# Nanobody Design Review: The Recognition Face of a Cro/C1-Type HTH Domain

The nanobody covers a face of a small helical domain where greasy side chains sit among acidic and basic ones, with a histidine near the middle. The target is a Cro/C1-type helix-turn-helix domain from Eubacteriales, a fold best known for binding DNA. Everything here about structure and binding is computed from modelled complexes of the two proteins, not measured.

Target sequence: MGYKRNLKGLRVSKGFTQKEIAKLIHMSKVTYVKKENEKSSFTVYEALDLAKILGVSVESIFLGNK

Starting nanobody, the first parent sequence: QVQLQESGGGSVQAGGSLRLSCVASGSTSNINTMDWYRQAPGKQRELVAGIGYGGNKKYGDFVKGRFTISRDNAKNTVYLQMDSLKPEDTAVYYCAAIQLLGGPRTREYWGHGTQVTVSS

Predicted complex (target, then binder):
Amino acid sequence: MGYKRNLKGLRVSKGFTQKEIAKLIHMSKVTYVKKENEKSSFTVYEALDLAKILGVSVESIFLGNK
Amino acid sequence: QVQLQESGGGSVQAGGSLRLSCVASGSTSNINTMDWYRQAPGKQRELVAGIGYGGNKKYGDFVKGRFTISRDNAKNTVYLQMDSLKPEDTAVYYCAAIQLLGGPRTREYWGHGTQVTVSS
């Protein structure tokens, strides 16, 4: 599976709700939920913001952990 | 503490352009979003544009392509290029920033504002 499980796991482990992350990246909660569940794609800019908020690399989110 | 300092405001004729700058200083680690808001007398403060650390942008509906937000992360500076200005754009423009404090904890900072006046 793509990044869905890894992103959700990172978000939950860092203590964020979907609403909180969506607000921080100027996105509606509905849109964020779709993108977290791989129903639509993050733009590169959104992915960079997400990585900064979660305190990890983009690779860690989208390519998985080692 | 973070301090935000706006500059670049002033008076212009309708159709003119202005470029606003906002510099963050102090303990600026983990500044995430930097935004521009505006408030005209008797009106509610409204989002003009916002930009995330990674470059994701958002604009208020009234902007309609006339303004461009940009950011220099190395200088902790956000810019607002305002083109095709209209008298209705007359307002005090405020810089705001969100600092990440760990997990979902954040702190919000506001500048003192810069006046933009657009005459007919």
């Amino acid at each position: 599976m793509g990044y869905k499980r890894n992103l959700k796991g990172l978000r939950v482990s860092k203590g964020f709700t979907q609403k909180e992350i969506a607000k921080l990246i100027h996105m509606s909660k509905v849109t964020y939920v779709k993108k977290e569940n791989e129903k639509s794609s993050f733009t590169v800019y959104e992915a960079l913001d997400l990585a900064k908020i979660l305190g990890v690399s983009v690779e860690s989110i989208f390519l998985g952990n080692k | 503490q973070v301090q935000l300092q706006e500059s670049g405001g002033g008076s212009v004729q309708a159709g003119g352009s202005l470029r606003l700058s906002c510099v963050a200083s102090g303990s600026t680690s983990n500044i995430n979003t930097m935004d521009w808001y505006r408030q005209a007398p008797g009106k509610q403060r409204e989002l003009v544009a916002g930009i995330g650390y990674g470059g994701n942008k958002k604009y208020g509906d009234f902007v309609k392509g006339r303004f461009t937000i940009s950011r220099d992360n190395a200088k902790n500076t956000v810019y607002l290029q305002m083109d095709s200005l209209k008298p209705e754009d007359t307002a005090v423009y405020y810089c705001a920033a969100i600092q990440l404090l760990g997990g979902p904890r954040t702190r919000e900072y506001w500048g003192h504002g810069t006046q933009v006046t657009v005459s007919s």

Residues are numbered sequentially along each chain, not by an antibody scheme. In the starting model, CDR1 uses N32, T33 and D35 to reach target L24 and H26. CDR2 lies along target Y45, E46, D49 and K52 through Y53, G54 and N56, while K58 touches H26. In CDR3, L100 rests on target L24 and I53, and P104 covers target G15 and F16. Each mutant below is compared with the parent sequence of the moment.

## 1. G54D + P104A

This mutant pairs G54D in CDR2 with P104A in CDR3, and it is predicted to bind worse, so the parent sequence stays. The backbone of G54 hydrogen-bonds to target D49, and P104 covers target G15 and F16. With both mutations the model finds no reliable placement, leaving no new contacts to read. A likely factor is charge: D54 brings an acid towards target D49, another acid.

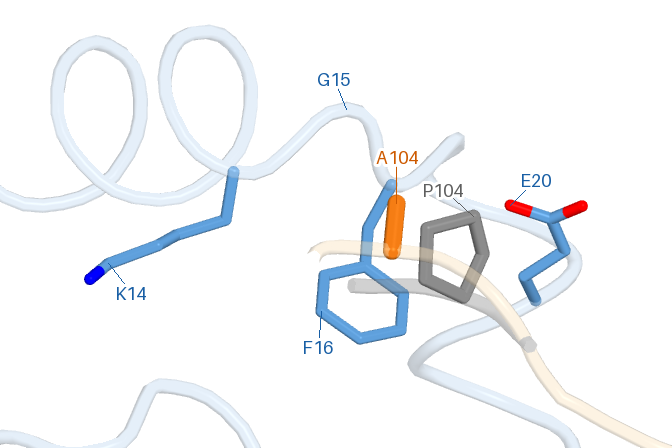
Close-up of P104A, with the old side chain in gray, the new one in orange and target residues K14, G15, F16 and E20 in blue. These views use one predicted model apiece and draw its polar contacts as dashes; only those that persist from model to model count as bonds in the text.

## 2. G50P + G55N

Both mutations, G50P and G55N, fall in CDR2, and the mutant is predicted to bind about as well as the parent sequence, which is kept. P50 now rests against target H26 and N55 against target Y45, where the glycines made only slight contact. N56 gains a hydrogen bond to target D49, but D35 loses its bond to H26. These gains and losses may roughly cancel.

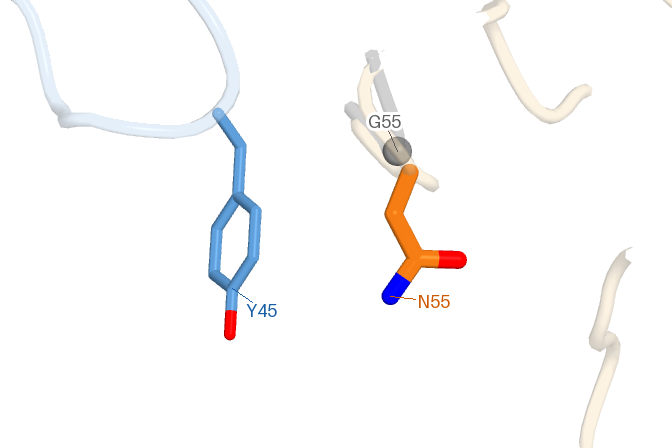
Close-up of G55N beside target Y45.

## 3. G55V + G103Y

Here G55V in CDR2 joins G103Y in CDR3. The prediction is worse binding, and the parent sequence carries on. Both glycines lie at the edge of the interface, G55 near target Y45 and D49, G103 near target K14 and F16. The mutant has no dependable modelled pose, so the contacts cannot say which mutation does the harm, or how.

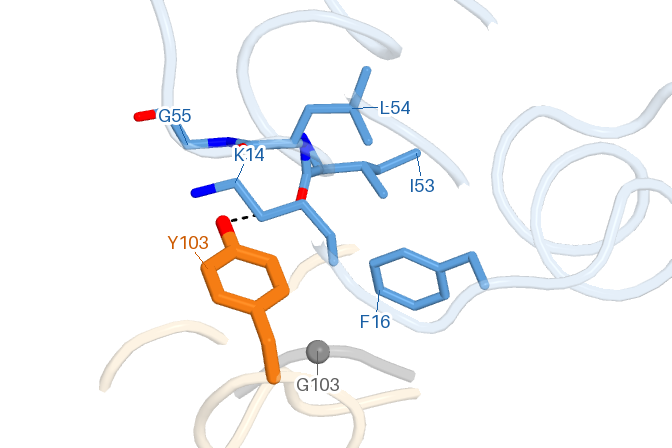
Close-up of G103Y near target K14, F16, I53, L54 and G55.

## 4. Y53R + G103L

With Y53R in CDR2 and G103L in CDR3, predicted binding is essentially unchanged, and the parent sequence is retained. Y53 lies against target K52 and bonds to D49 through its backbone. R53 still lies against K52 but loses that bond and sets two positive charges close together. L103, meanwhile, covers target K14, F16 and L54 far more fully than glycine did. The added greasy contact may offset the charge clash.

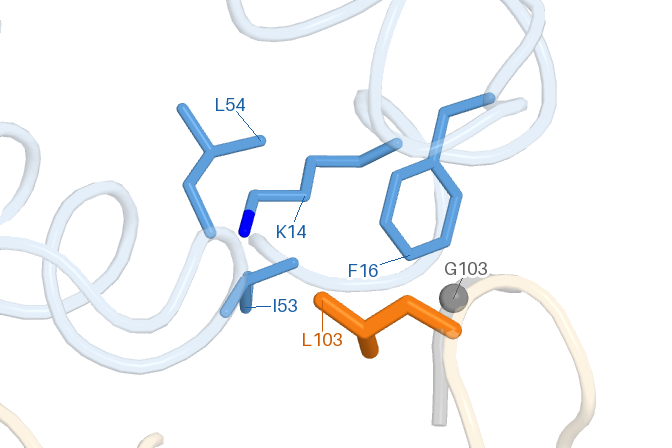
Close-up of G103L near target K14, F16, I53 and L54.

## 5. N56S + P104Q

N56S in CDR2 and P104Q in CDR3 together give a mutant predicted to bind worse, and it is not carried forward. The side chain of N56 hydrogen-bonds to the backbone of target I25 and rests on target Y45 and E46; P104 sits on G15 and F16. No trustworthy pose emerges for the replacements. Serine is shorter than asparagine, so it may not span the same contacts.

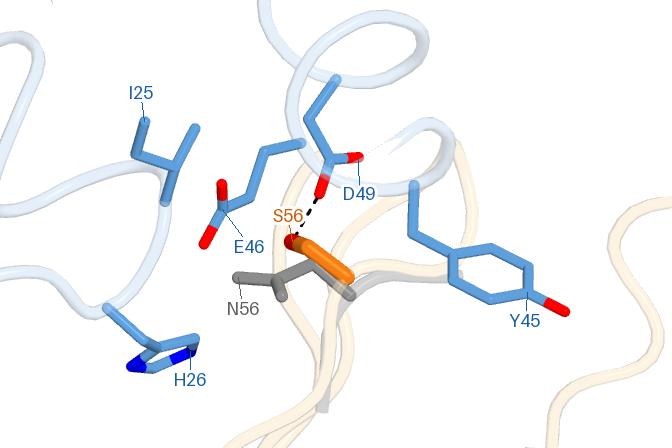
Close-up of N56S near target I25, H26, Y45, E46 and D49.

## 6. I51L + L100F

I51L in CDR2 and L100F in CDR3 both swap one greasy side chain for another, yet the mutant is predicted to bind worse. The parent sequence remains. I51 only grazes target H26, whereas L100 sits firmly on target L24 and I53. The model gives no clear placement for the new side chains, and the contacts do not explain the loss.

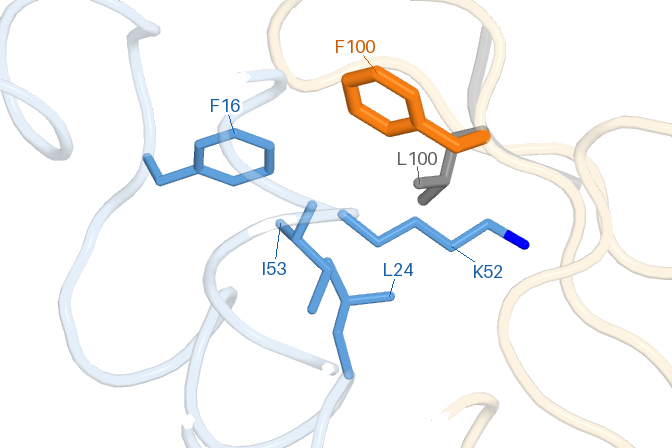
Close-up of L100F near target F16, L24, K52 and I53.

## 7. T33A + N56E

T33A, in CDR1, is combined with N56E, in CDR2. Binding is again predicted to be worse, leaving the parent sequence in place. T33 leans on target H26, and N56 bridges the I25 backbone, Y45 and E46. The mutant's interface cannot be modelled with confidence. A plausible reason for the loss is that E56 puts a negative charge beside target E46.

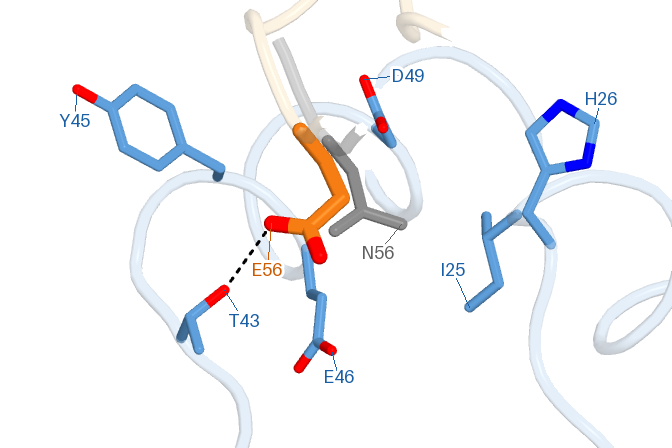
Close-up of N56E near target I25, H26, T43, Y45, E46 and D49.

## 8. D35L + L100I

D35L in CDR1 and L100I in CDR3 make a mutant that is predicted to bind worse, and the parent sequence holds. D35 hydrogen-bonds to target H26, while L100 covers target L24 and I53. Although the new pose is unreliable, one cost seems likely: the leucine side chain at 35 cannot form a hydrogen bond with the histidine.

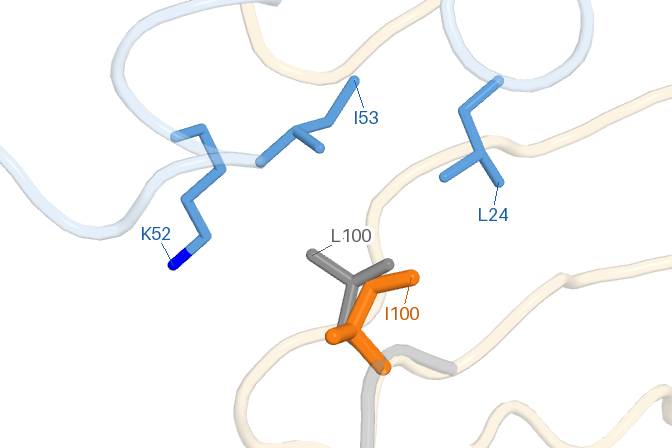
Close-up of L100I, laid onto the earlier design's pose, near target L24, K52 and I53.

## 9. Y53W + G54S

Two neighbours in CDR2 change, Y53W and G54S, and the mutant is predicted to bind better. It becomes the new parent sequence. W53 gives up the backbone bond to target D49 but now covers target L48 as well as K52. S54 keeps its backbone bond to D49, while its side chain adds hydrogen bonds to D49 and to the backbone of target Y45. The extra polar contacts probably help, though the two mutations are not separated.

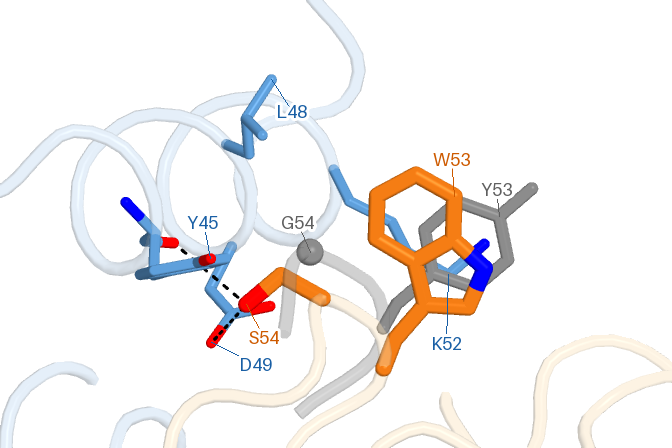
Close-up of Y53W and G54S near target Y45, L48, D49 and K52.

## 10. N32F + P104N

N32F in CDR1 comes with P104N in CDR3. This mutant is predicted to bind far better, and it takes over as the parent sequence. N32 had one hydrogen bond, to the backbone of target L24; F32 instead spreads over target L24, D49, K52 and I53. N104 still covers target G15 and F16 and adds a side-chain bond to the G15 backbone. L100 loses I53 and T106 loses L24. A broad aromatic ring plausibly suits the greasy L24 and I53, but N104 may share the credit.

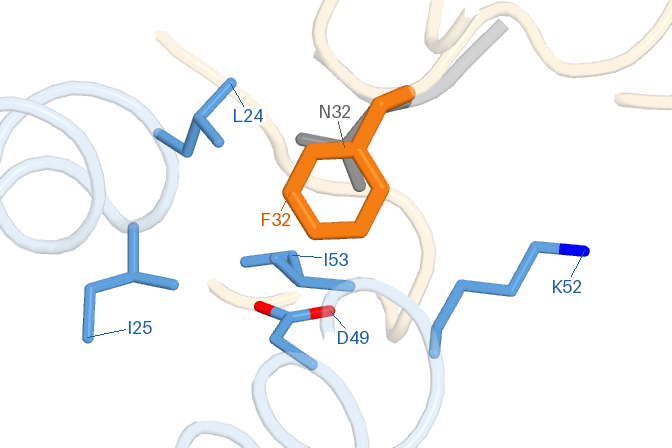
Close-up of N32F near target L24, I25, D49, K52 and I53.

## 11. D35E + K58V

Taken together, D35E in CDR1 and K58V in CDR2 are predicted to bind worse, so the parent sequence stands. E35 still bonds to target H26 and rests against it, and V58 touches the same histidine as K58 did. The only listed loss is the contact between L100 and target L24. That seems a thin explanation, and the cause remains open.

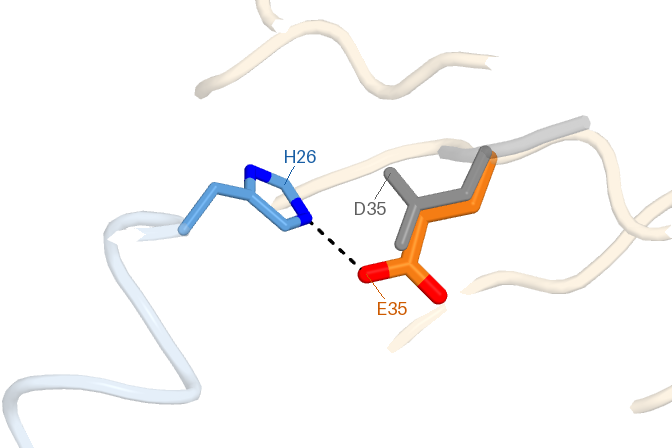
Close-up of D35E beside target H26.

## 12. G52Y + N104Y

G52Y in CDR2 and N104Y in CDR3 both introduce tyrosine, and the mutant is predicted to bind far worse. The parent sequence is unchanged. Y52 gains a hydrogen bond to the backbone of target I25 and touches I25 and D49. Y104 stays on target G15 and F16 but loses the bond to the G15 backbone. Elsewhere, T33 and D35 lose contacts with H26, and S54 loses its bond to the Y45 backbone. The bulk of Y52 may disturb these neighbours.

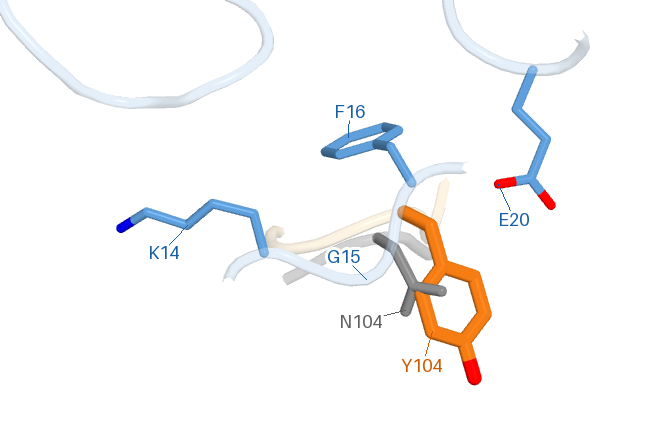
Close-up of N104Y near target K14, G15, F16 and E20.

## 13. I98K + L100I

Both mutations, I98K and L100I, lie in CDR3, and predicted binding becomes far worse. The parent sequence is kept. K98 still touches target L24, as I98 did, while I100 moves from L24 to I53. Contact alone therefore does not account for so large a drop. One possible cost is placing a charged lysine against a greasy leucine.

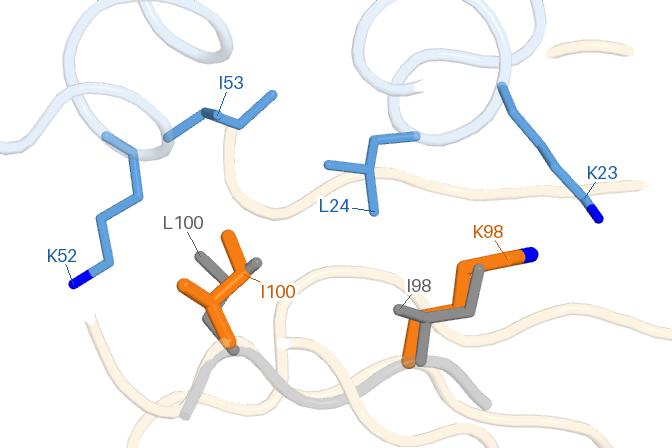
Close-up of I98K and L100I near target K23, L24, K52 and I53.

## 14. N56F + L100R

N56F in CDR2 and L100R in CDR3 yield a mutant predicted to bind far worse; it is set aside. F56 still rests on target Y45, and R100 gains a hydrogen bond to the backbone of target I53. But F32 loses D49, W53 loses L48 and S54 loses its bond to the Y45 backbone. R100 also brings a positive charge into the region of target K52, which may contribute.

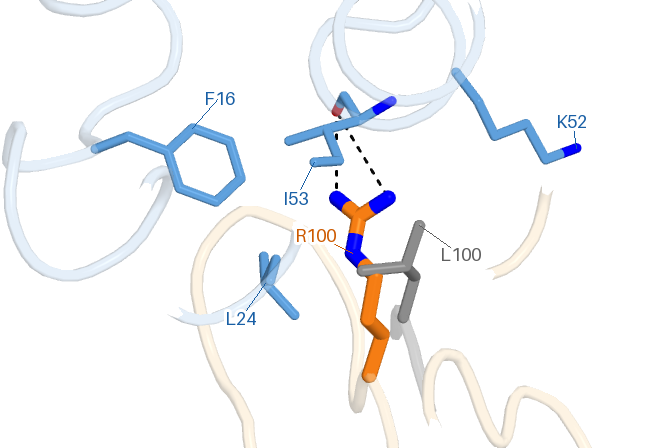
Close-up of L100R near target F16, L24, K52 and I53.

## 15. F32Y + W53F

The aromatic pair changes here, with F32Y in CDR1 and W53F in CDR2, and the mutant is predicted to bind far worse. The parent sequence survives. Y32 keeps target L24, D49 and I53 but loses K52; F53 keeps K52 but loses L48. S54 and L100 also lose contacts, with Y45 and L24 respectively. Part of the cost may be that phenylalanine offers less surface than tryptophan.

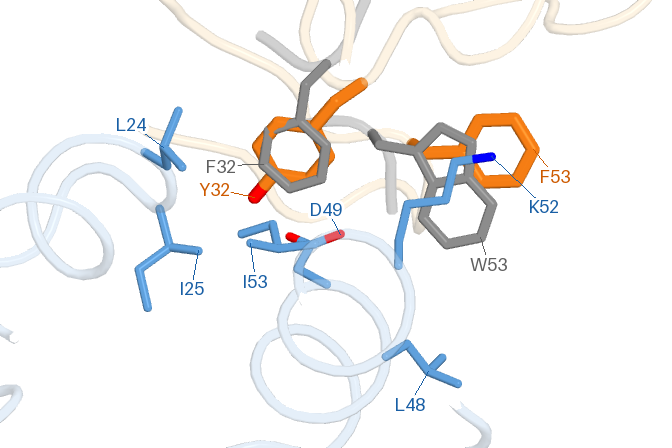
Close-up of F32Y and W53F near target L24, I25, L48, D49, K52 and I53.

## 16. T33S + G52A

T33S in CDR1 and G52A in CDR2 are both small changes, and the mutant is predicted to bind better, becoming the parent sequence. The contacts do not explain why. S33 loses the steady touch on target H26, and A52 merely brushes D49. Framework residue L47 now rests on H26, but I98 and L100 both leave L24.

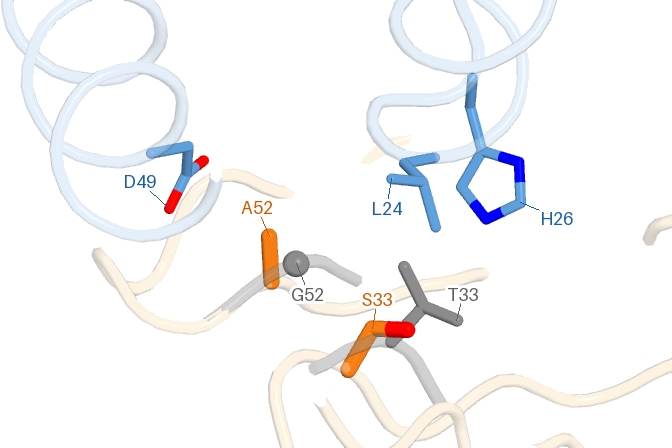
Close-up of T33S and G52A near target L24, H26 and D49.

## 17. L100I + G103D

L100I and G103D, both in CDR3, are predicted to bind far worse, and the parent sequence remains. L100 now rests on target K52, and I100 shifts to I53. D103 grazes target K14, F16 and I53 much as G103 did. An acid near K14 might have been expected to help, so the contacts leave the size of the drop unexplained.

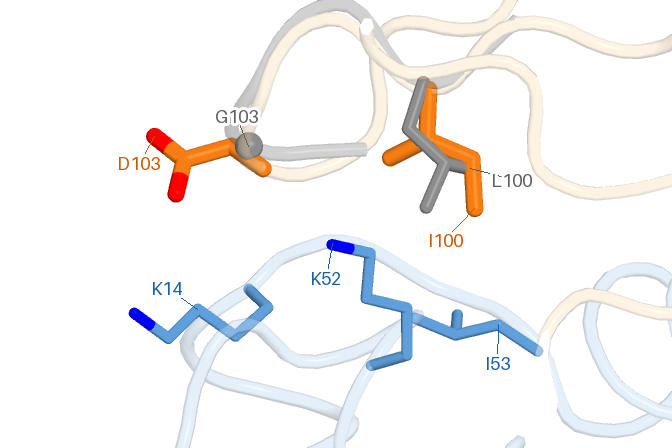
Close-up of L100I and G103D near target K14, K52 and I53.

## 18. F32N + W53Y

F32N in CDR1 and W53Y in CDR2 restore the starting residues at both positions, and the mutant is predicted to bind far worse. The parent sequence stays. F32 covers target L24, I25, D49, K52 and I53, while W53 covers L48 and K52. Without them, the model finds no dependable pose. Losing so much aromatic surface is a likely cause, though the two shares cannot be told apart.

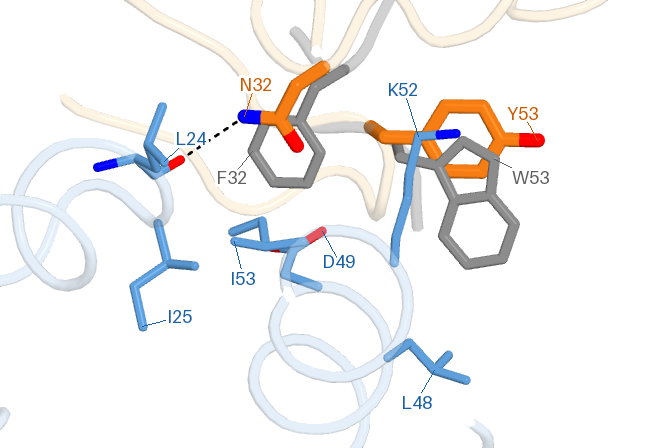
Close-up of F32N and W53Y near target L24, I25, L48, D49, K52 and I53.

## The best design

The best design carries N32F, T33S, G52A, Y53W, G54S and P104N, and is predicted to bind far better than the starting nanobody.

Final sequence: QVQLQESGGGSVQAGGSLRLSCVASGSTSNIFSMDWYRQAPGKQRELVAGIAWSGNKKYGDFVKGRFTISRDNAKNTVYLQMDSLKPEDTAVYYCAAIQLLGGNRTREYWGHGTQVTVSS

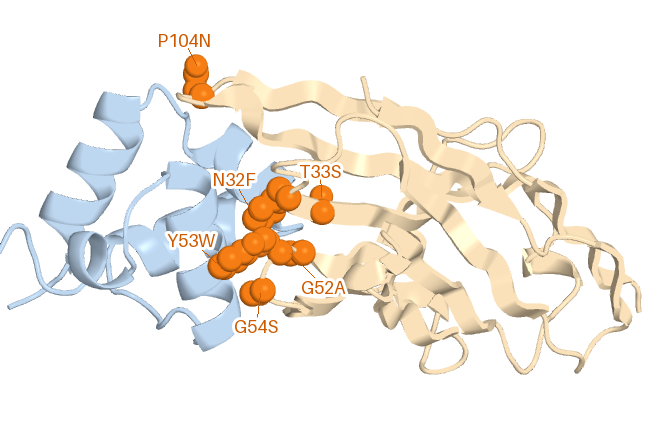
The whole final complex, with the target in pale blue, the binder in pale orange and the side chains that differ from the start as orange spheres.

## What this target wants from a binder

The predictions favor broad aromatic side chains at 32 and 53, covering the target's L24, L48, K52 and I53. Phenylalanine at 32 and tryptophan at 53 are the best seen, and changing both together is costly each time. Next to them, position 54 suits a small polar residue: serine bonds to target D49 and the Y45 backbone, whereas aspartate appears only in a weaker mutant.

At 104, asparagine combines cover over target G15 and F16 with a bond to the G15 backbone. Alanine, glutamine and tyrosine there all come with losses, though always alongside another mutation. Asparagine at 56 is also best kept, since serine, glutamate and phenylalanine each appear in weaker mutants. So is aspartate at 35, which bonds to target H26; leucine and glutamate fare worse in company.

Leucine at 100 deserves the same caution: phenylalanine, isoleucine and arginine never accompany a gain, even where contacts persist. Position 52 accepts alanine, but tyrosine there is part of a large loss. Above all, the predictions favor avoiding new acids near target E46 and D49, and judging a mutation by more than the contacts it adds.